Interviewer: What surface of the target does the binder cover?

Designer: A patch of strands and loops with a short stretch of helix, where arginines sit beside hydrophobic side chains. The target is a Nudix hydrolase domain-containing protein from Pseudomonadota, and the binder is a nanobody. All structures and binding effects here are inferred by computation, not observed.

Interviewer: The target sequence is: MTVWRPSQSIKVKALGLHWRAGRLLAAEVEDDKGRIKGVRPLGGTVEFGETWQQTLIREFREELDVDVKIDGVPLVLENIFRHEGMVGHEILFVAPVLFPEGAFAEATMIQFREDNGVLCTARWFSLKSLRLHGIPLFPEGLAEALSSGVRGDKGGKSETASSRPFNMN

The starting nanobody, numbered sequentially rather than by an antibody scheme, is: EVQLQESGGGLVQAGGSLRLSCAASGRTDDIYGYGWFRQAPGKEREFVAEIFSDDGSTYYADSVKGRFTISRDNAKNTVYLQMNSLKPEDTAVYYCAALALTGRITRYWGQGTQVTVSS

The predicted pose of the binder on its target:
């Protein structure tokens, strides 16, 4: 069995925050046994030649067949993590998005397929309930950023950037 | 484990009212929200109404807004669906559902109760 380790690439991701009645649309993240280990906002990898805004518009159209509008200034997060002995590294743009009028208005969940063919389920969660019941919101640090009033929800206020700020859009 | 038992279904004339109940038992402390869904013959199960445990906020399908009201009696662990101004197209099996957060996300369903609205 060949184990390749030489290059982990830095991935740039864009995540869209869709709020409905104070609840965030987030996809369930499963482990190998089908247990839900947490939830994550929808979005995807920024491709070569794309802006993060174009990525959000493309990903929501591909996965949910909706044309979103970007509503606000993005948070920029850095996520360095370990999985199965491999280090992952992501730079994430996280921004509010607006759905077209009536899109998914009657849904309690949305099912969609990721690029790998896996069926995913997204639901609207309050951040308070996720925290109270021990359900992580990925990427790490996002829930804290949203709770401290960082732009991305209606109750937030701006704060000084973290110790590793990026000068982005 | 959460168990849900619906009651209150039946036959009613168009324009009438009916109140459904859903009694929850078992580990109900971790319930994020309760909902009502319905399934008419030959159709997919569809959302009707939802009530969230943390703040009591509610959400309704457009087809029932203004006619149906979801509510909860926390002391009895019971969720209600008050259905007013019933129409023949409201005929369906109505299901209670609960979403539990216990370090994982689990959905529980009741067995359903039949509502039939005659013209």

What does R107Q in the binder's CDR3 do?

Designer: Predicted affinity increases. The arginine sits near the target's R123, positive against positive, whereas glutamine hydrogen bonds to it. Trading repulsion for a polar contact probably explains the gain, though the binder's R104 also picks up a salt bridge to the target's D31. This variant becomes the incumbent, the best design so far, on which further edits are made.

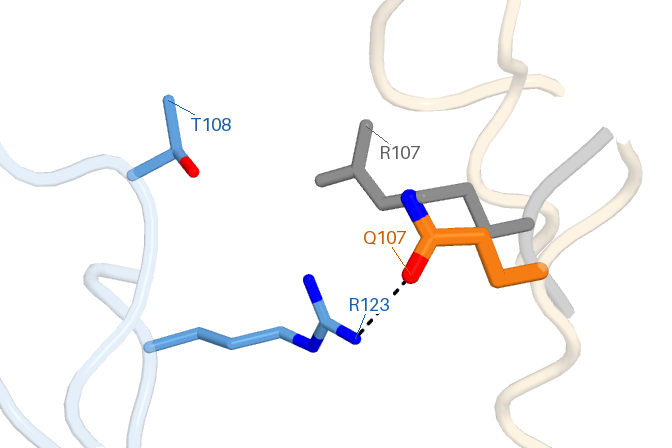
R107Q near target T108 and R123, with the old side chain gray, the new one orange and target residues blue. Each close-up shows one of several predicted models, with close polar atoms joined by dashes; the discussion ignores those that don't recur across predictions.

Interviewer: How about E50T, in CDR2?

Designer: It scores below the incumbent and is dropped. Both side chains rest against the target's T108, and the binder's S57 gains a hydrogen bond to the target's R23, so the contacts don't explain the decline. Threonine's shorter, branched shape may fit less well.

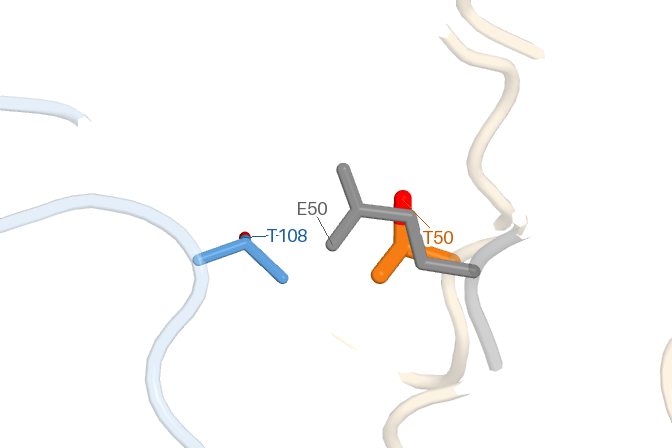
E50T beside target T108.

Interviewer: What happens with D54S, in the same loop?

Designer: The variant is far less likely to bind, by the model. Aspartate forms a salt bridge with the target's R23 and a hydrogen bond with its S126. With serine, no reliable complex is predicted. A hydroxyl cannot replace that charge pairing, which may be part of the reason.

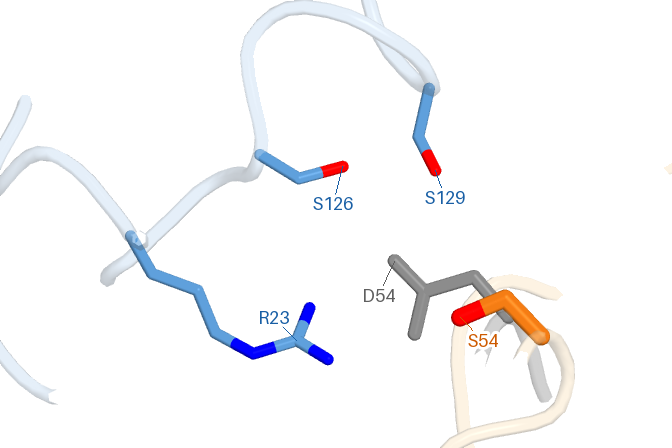
D54S laid onto the earlier design's pose, with target R23, S126 and S129.

Interviewer: And L101F, in CDR3?

Designer: That is computed to be strongly unfavorable. Leucine nestles against the target's S129, H133 and I135, and its backbone hydrogen bonds to H133. The model cannot place the phenylalanine variant with confidence. The ring is hydrophobic too, but is probably too bulky for this spot.

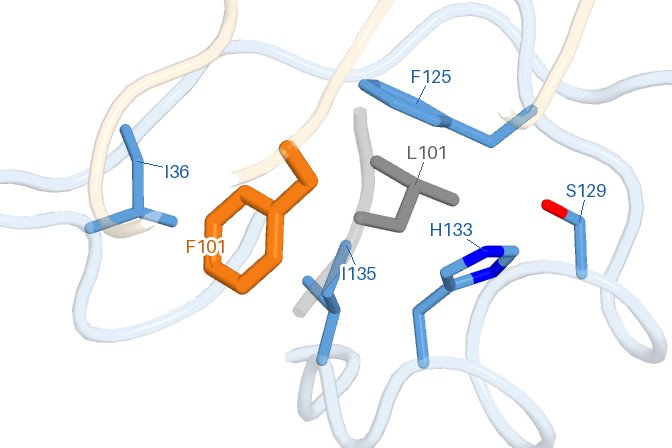
L101F among target I36, F125, S129, H133 and I135.

Interviewer: Further along that loop, what about I105M?

Designer: Predicted affinity decreases, so isoleucine stays. It lies against the target's I36, F125 and I135. Methionine keeps the first two but exchanges I135 for the charged E28. Elsewhere some contacts form, while the binder's K65 loses its salt bridge to the target's E106. I infer that a compact, branched side chain suits this hydrophobic cluster better than a flexible one.

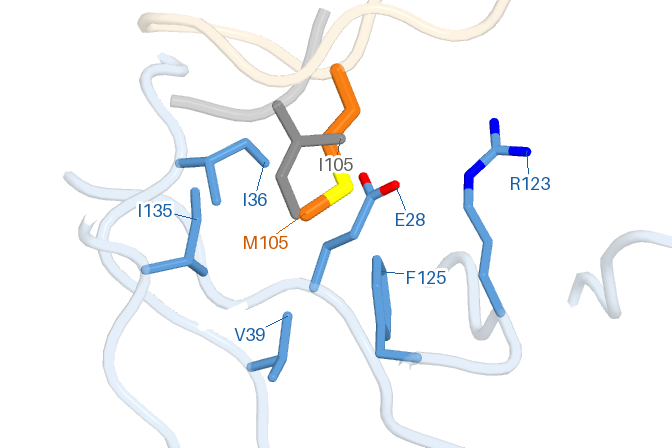
I105M with target E28, I36, V39, R123, F125 and I135.

Interviewer: How does F52Y fare, in CDR2?

Designer: It is predicted to be beneficial and joins R107Q in the incumbent. Either ring lies against the target's R23, as aromatics often do with arginine. The binder's S57 gains a hydrogen bond to R23, while its D54 and R104 lose their bonds to the target's S126 and D31. These mixed changes give no clear cause, though a hydroxyl may suit such polar surroundings.

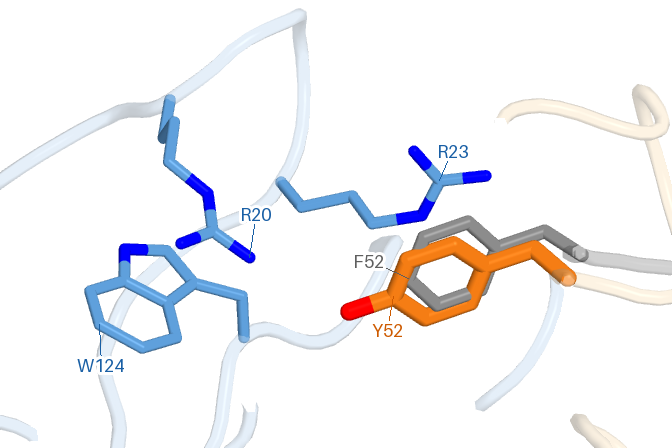
F52Y near target R20, R23 and W124.

Interviewer: What does the model make of Y32Q, in CDR1?

Designer: It scores far below the incumbent. Tyrosine hydrogen bonds to the target's R23 and to the backbone of W124 and S126, while pressing against F125 and S129. Glutamine leaves the binding arrangement uncertain. It can form hydrogen bonds, but presumably lacks the ring's reach and packing surface.

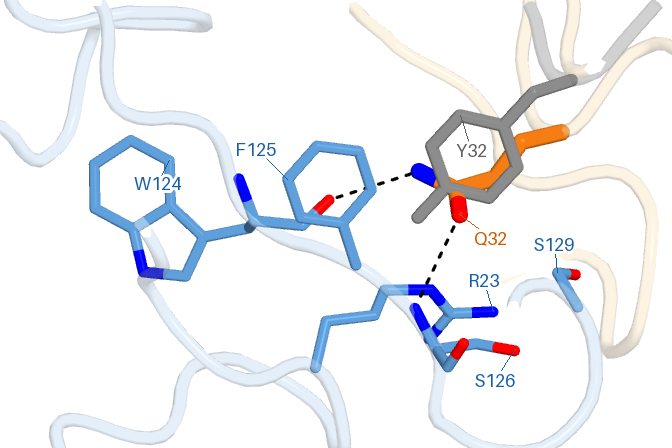
Y32Q with target R23, W124, F125, S126 and S129.

Interviewer: What about D54E, in CDR2?

Designer: Predicted affinity decreases sharply. Glutamate keeps the salt bridge to the target's R23 and even adds hydrogen bonds to its S126 and S129. However, the binder's S57 loses its bond to R23, and the backbone of its Y60 loses one to the target's E106. The extra methylene may displace the loop, so charge alone seems insufficient.

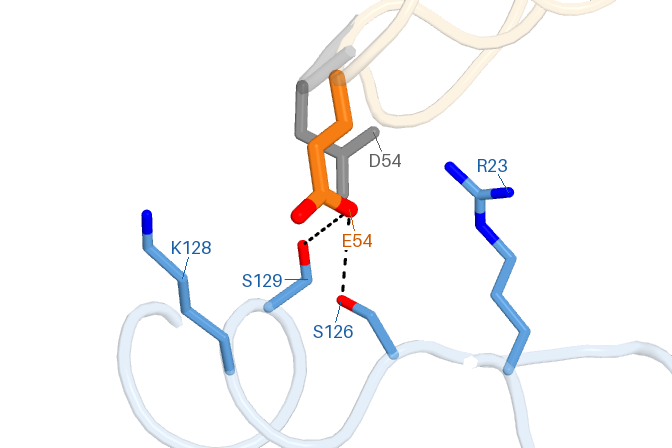
D54E beside target R23, S126, K128 and S129.

Interviewer: And E50Q?

Designer: That is predicted to be about neutral, and the incumbent stands. Glutamate now both touches and hydrogen bonds to the target's T108. Glutamine only touches it, while the binder's R104 regains its salt bridge to the target's D31. Taken with the threonine variant, this suggests that length matters more than charge here.

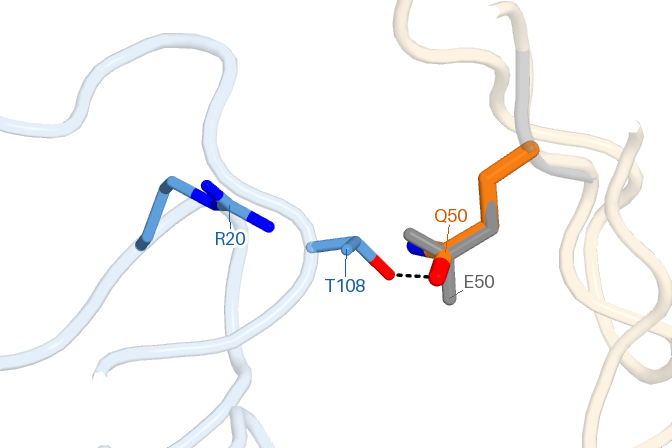
E50Q with the old binder laid onto the new pose, near target R20 and T108.

Interviewer: In CDR3, what comes of G103L?

Designer: The edit is predicted to be highly deleterious. Glycine makes a backbone-to-backbone hydrogen bond with the target's H133; leucine loses it and merely grazes the target's I36. Some hydrogen bonds appear elsewhere, but the binder's D30 and E50 come away from the target's H133 and T108. The loop probably needs glycine's small size or backbone freedom to approach closely.

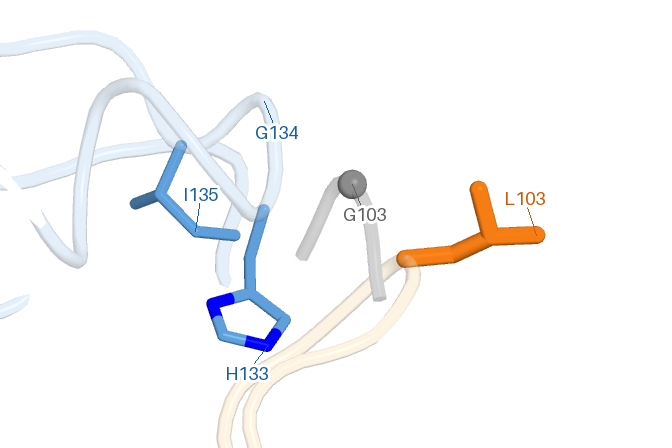
G103L next to target H133, G134 and I135.

Interviewer: How does Y59K compare, in CDR2?

Designer: By the model, it is much less likely to bind. Tyrosine lies against the target's R20 and E106. Lysine still touches R20 and hydrogen bonds to the backbone of the target's A105, but it brings a positive charge beside that arginine. The binder's E50, S57 and Y60 also lose hydrogen bonds. Repulsion and the missing ring could both contribute.

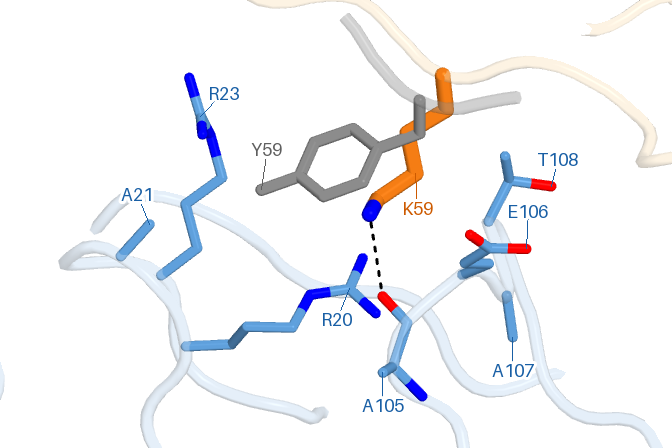
Y59K with target R20, A21, R23 and A105 through T108.

Interviewer: What about D54W?

Designer: It is computed to be very unfavorable. Tryptophan cannot form aspartate's salt bridge with the target's R23, and no dependable structure of the complex emerges. Together with serine and glutamate, it suggests that this position needs both a negative charge and a short side chain.

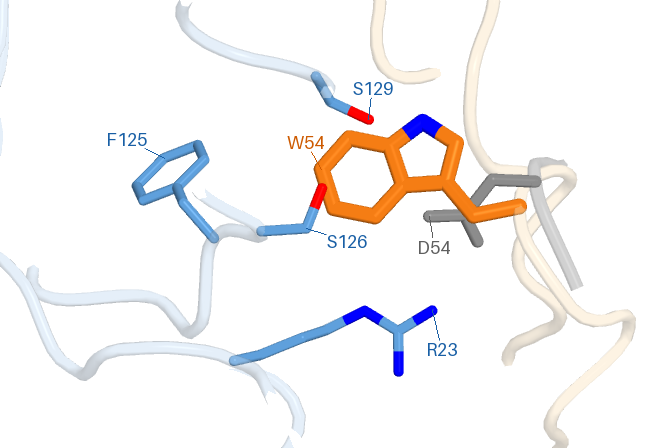
D54W laid onto the earlier design's pose, with target R23, F125, S126 and S129.

Interviewer: And S57P, a little further along?

Designer: This variant scores well below the incumbent. Serine hydrogen bonds to the target's R23, and with proline the model finds no convincing way to dock the binder. Proline removes the hydroxyl and constrains the backbone, either of which could disturb CDR2.

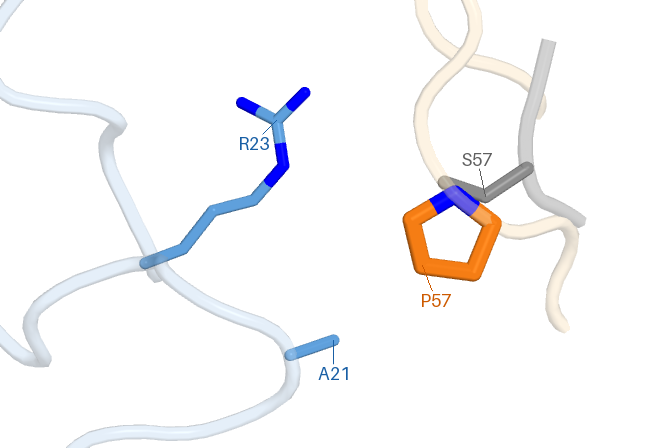
S57P near target A21 and R23.

Interviewer: What does R104N do in CDR3?

Designer: Predicted affinity decreases greatly. Arginine touches the target's R35 despite their shared charge. Asparagine instead contacts the target's I36 and hydrogen bonds to its backbone. The binder's E50 shifts from the target's T108 to R20, and its Y59 leaves the target's E106. Removing a like charge is apparently not enough, perhaps because the short side chain gives up the packing against R35.

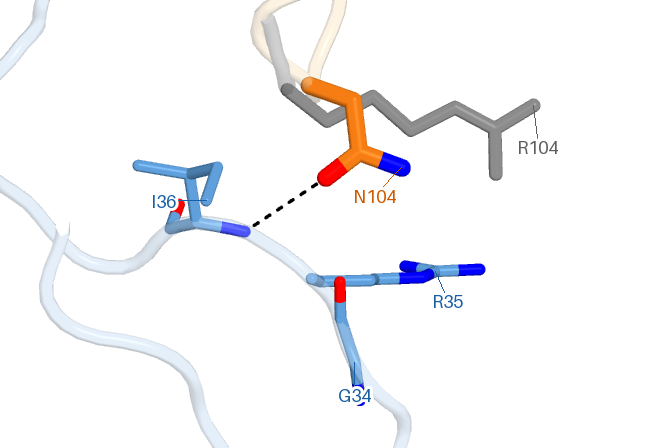
R104N with the old binder laid onto the new pose, beside target G34, R35 and I36.

Interviewer: And R104Y at the same position?

Designer: The variant is more likely to bind, by the model, and becomes the incumbent. Tyrosine replaces the like-charge pairing with a hydrogen bond to the target's R35, and spreads across R35, I36 and K37. The binder's E50 also gains a salt bridge to the target's R20. Unlike asparagine, the ring seems to relieve repulsion while extending the packing.

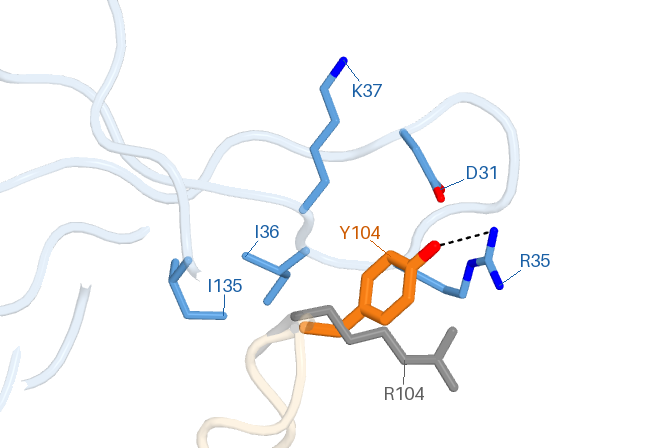
R104Y with target D31, R35, I36, K37 and I135.

Interviewer: How does S57Y turn out, in CDR2?

Designer: It is predicted to be strongly deleterious. Tyrosine leans on the target's A21 and gives up serine's hydrogen bond to R23. Despite new hydrogen bonds elsewhere, the binder's E50 loses its salt bridge, and its D62 comes near the like-charged target E106. As proline also lacks the bond to R23, a small polar side chain appears to fit best.

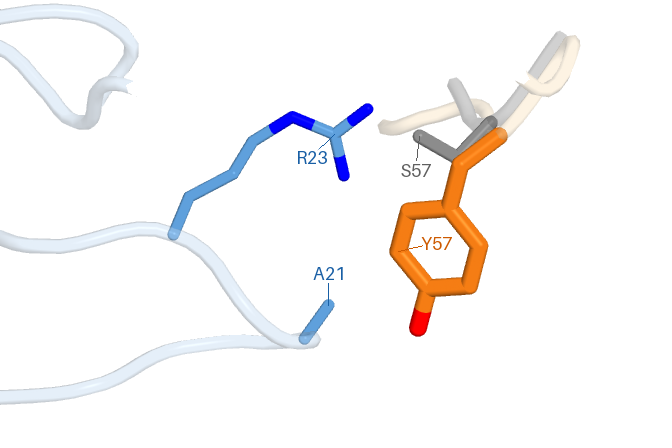
S57Y beside target A21 and R23.

Interviewer: What about Y32G, in CDR1?

Designer: Predicted affinity decreases steeply. Glycine has no side chain to reach the backbone of the target's W124 and S126 or to cover F125 and S129, and the model settles on no trustworthy complex. As with glutamine, the likely cause is losing a residue that both packs and hydrogen bonds.

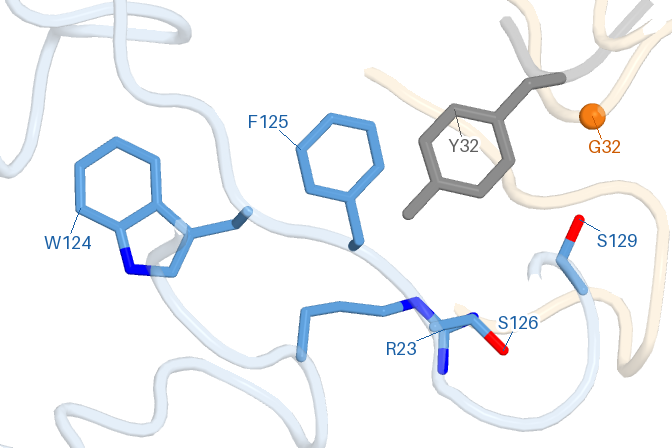
Y32G with target R23, W124, F125, S126 and S129.

Interviewer: Which design is best overall?

Designer: The one carrying R107Q, F52Y and R104Y. It scores far above the start, and its interface is predicted with confidence. Its sequence is: EVQLQESGGGLVQAGGSLRLSCAASGRTDDIYGYGWFRQAPGKEREFVAEIYSDDGSTYYADSVKGRFTISRDNAKNTVYLQMNSLKPEDTAVYYCAALALTGYITQYWGQGTQVTVSS

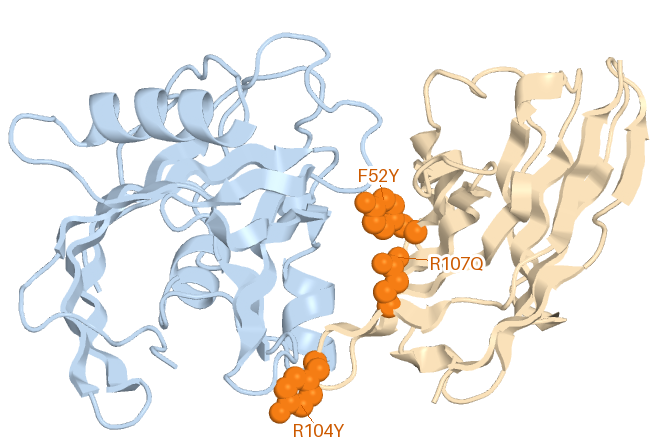
The final complex, with the target pale blue, the binder pale orange and side chains that differ from the start as orange spheres.

Interviewer: So what does this target want from a binder?

Designer: The predictions favor acidic and neutral polar partners for its arginines. The target's R23 is met by the binder's short acids D54 and D55, its small S57 and the ring of Y52, which in the final design also hydrogen bonds to the target's R20. The binder's Y59 lies on R20 too, and position 50 suits glutamate or glutamine against the target's T108. Opposite the target's R123 and R35, glutamine at binder position 107 and tyrosine at 104 are preferred to arginine.

Around the target's F125, H133 and I135, the predictions favor a close fit: tyrosine at binder position 32 to pack and reach the backbone, leucine at 101, glycine at 103 and isoleucine at 105.

They disfavor positive charge facing these arginines, extra bulk at binder positions 54, 57, 101 and 103, proline at 57, and small replacements at 32 and 104. Even an edit that keeps the charge or adds hydrogen bonds can lower predicted affinity, apparently by unsettling the contacts around it.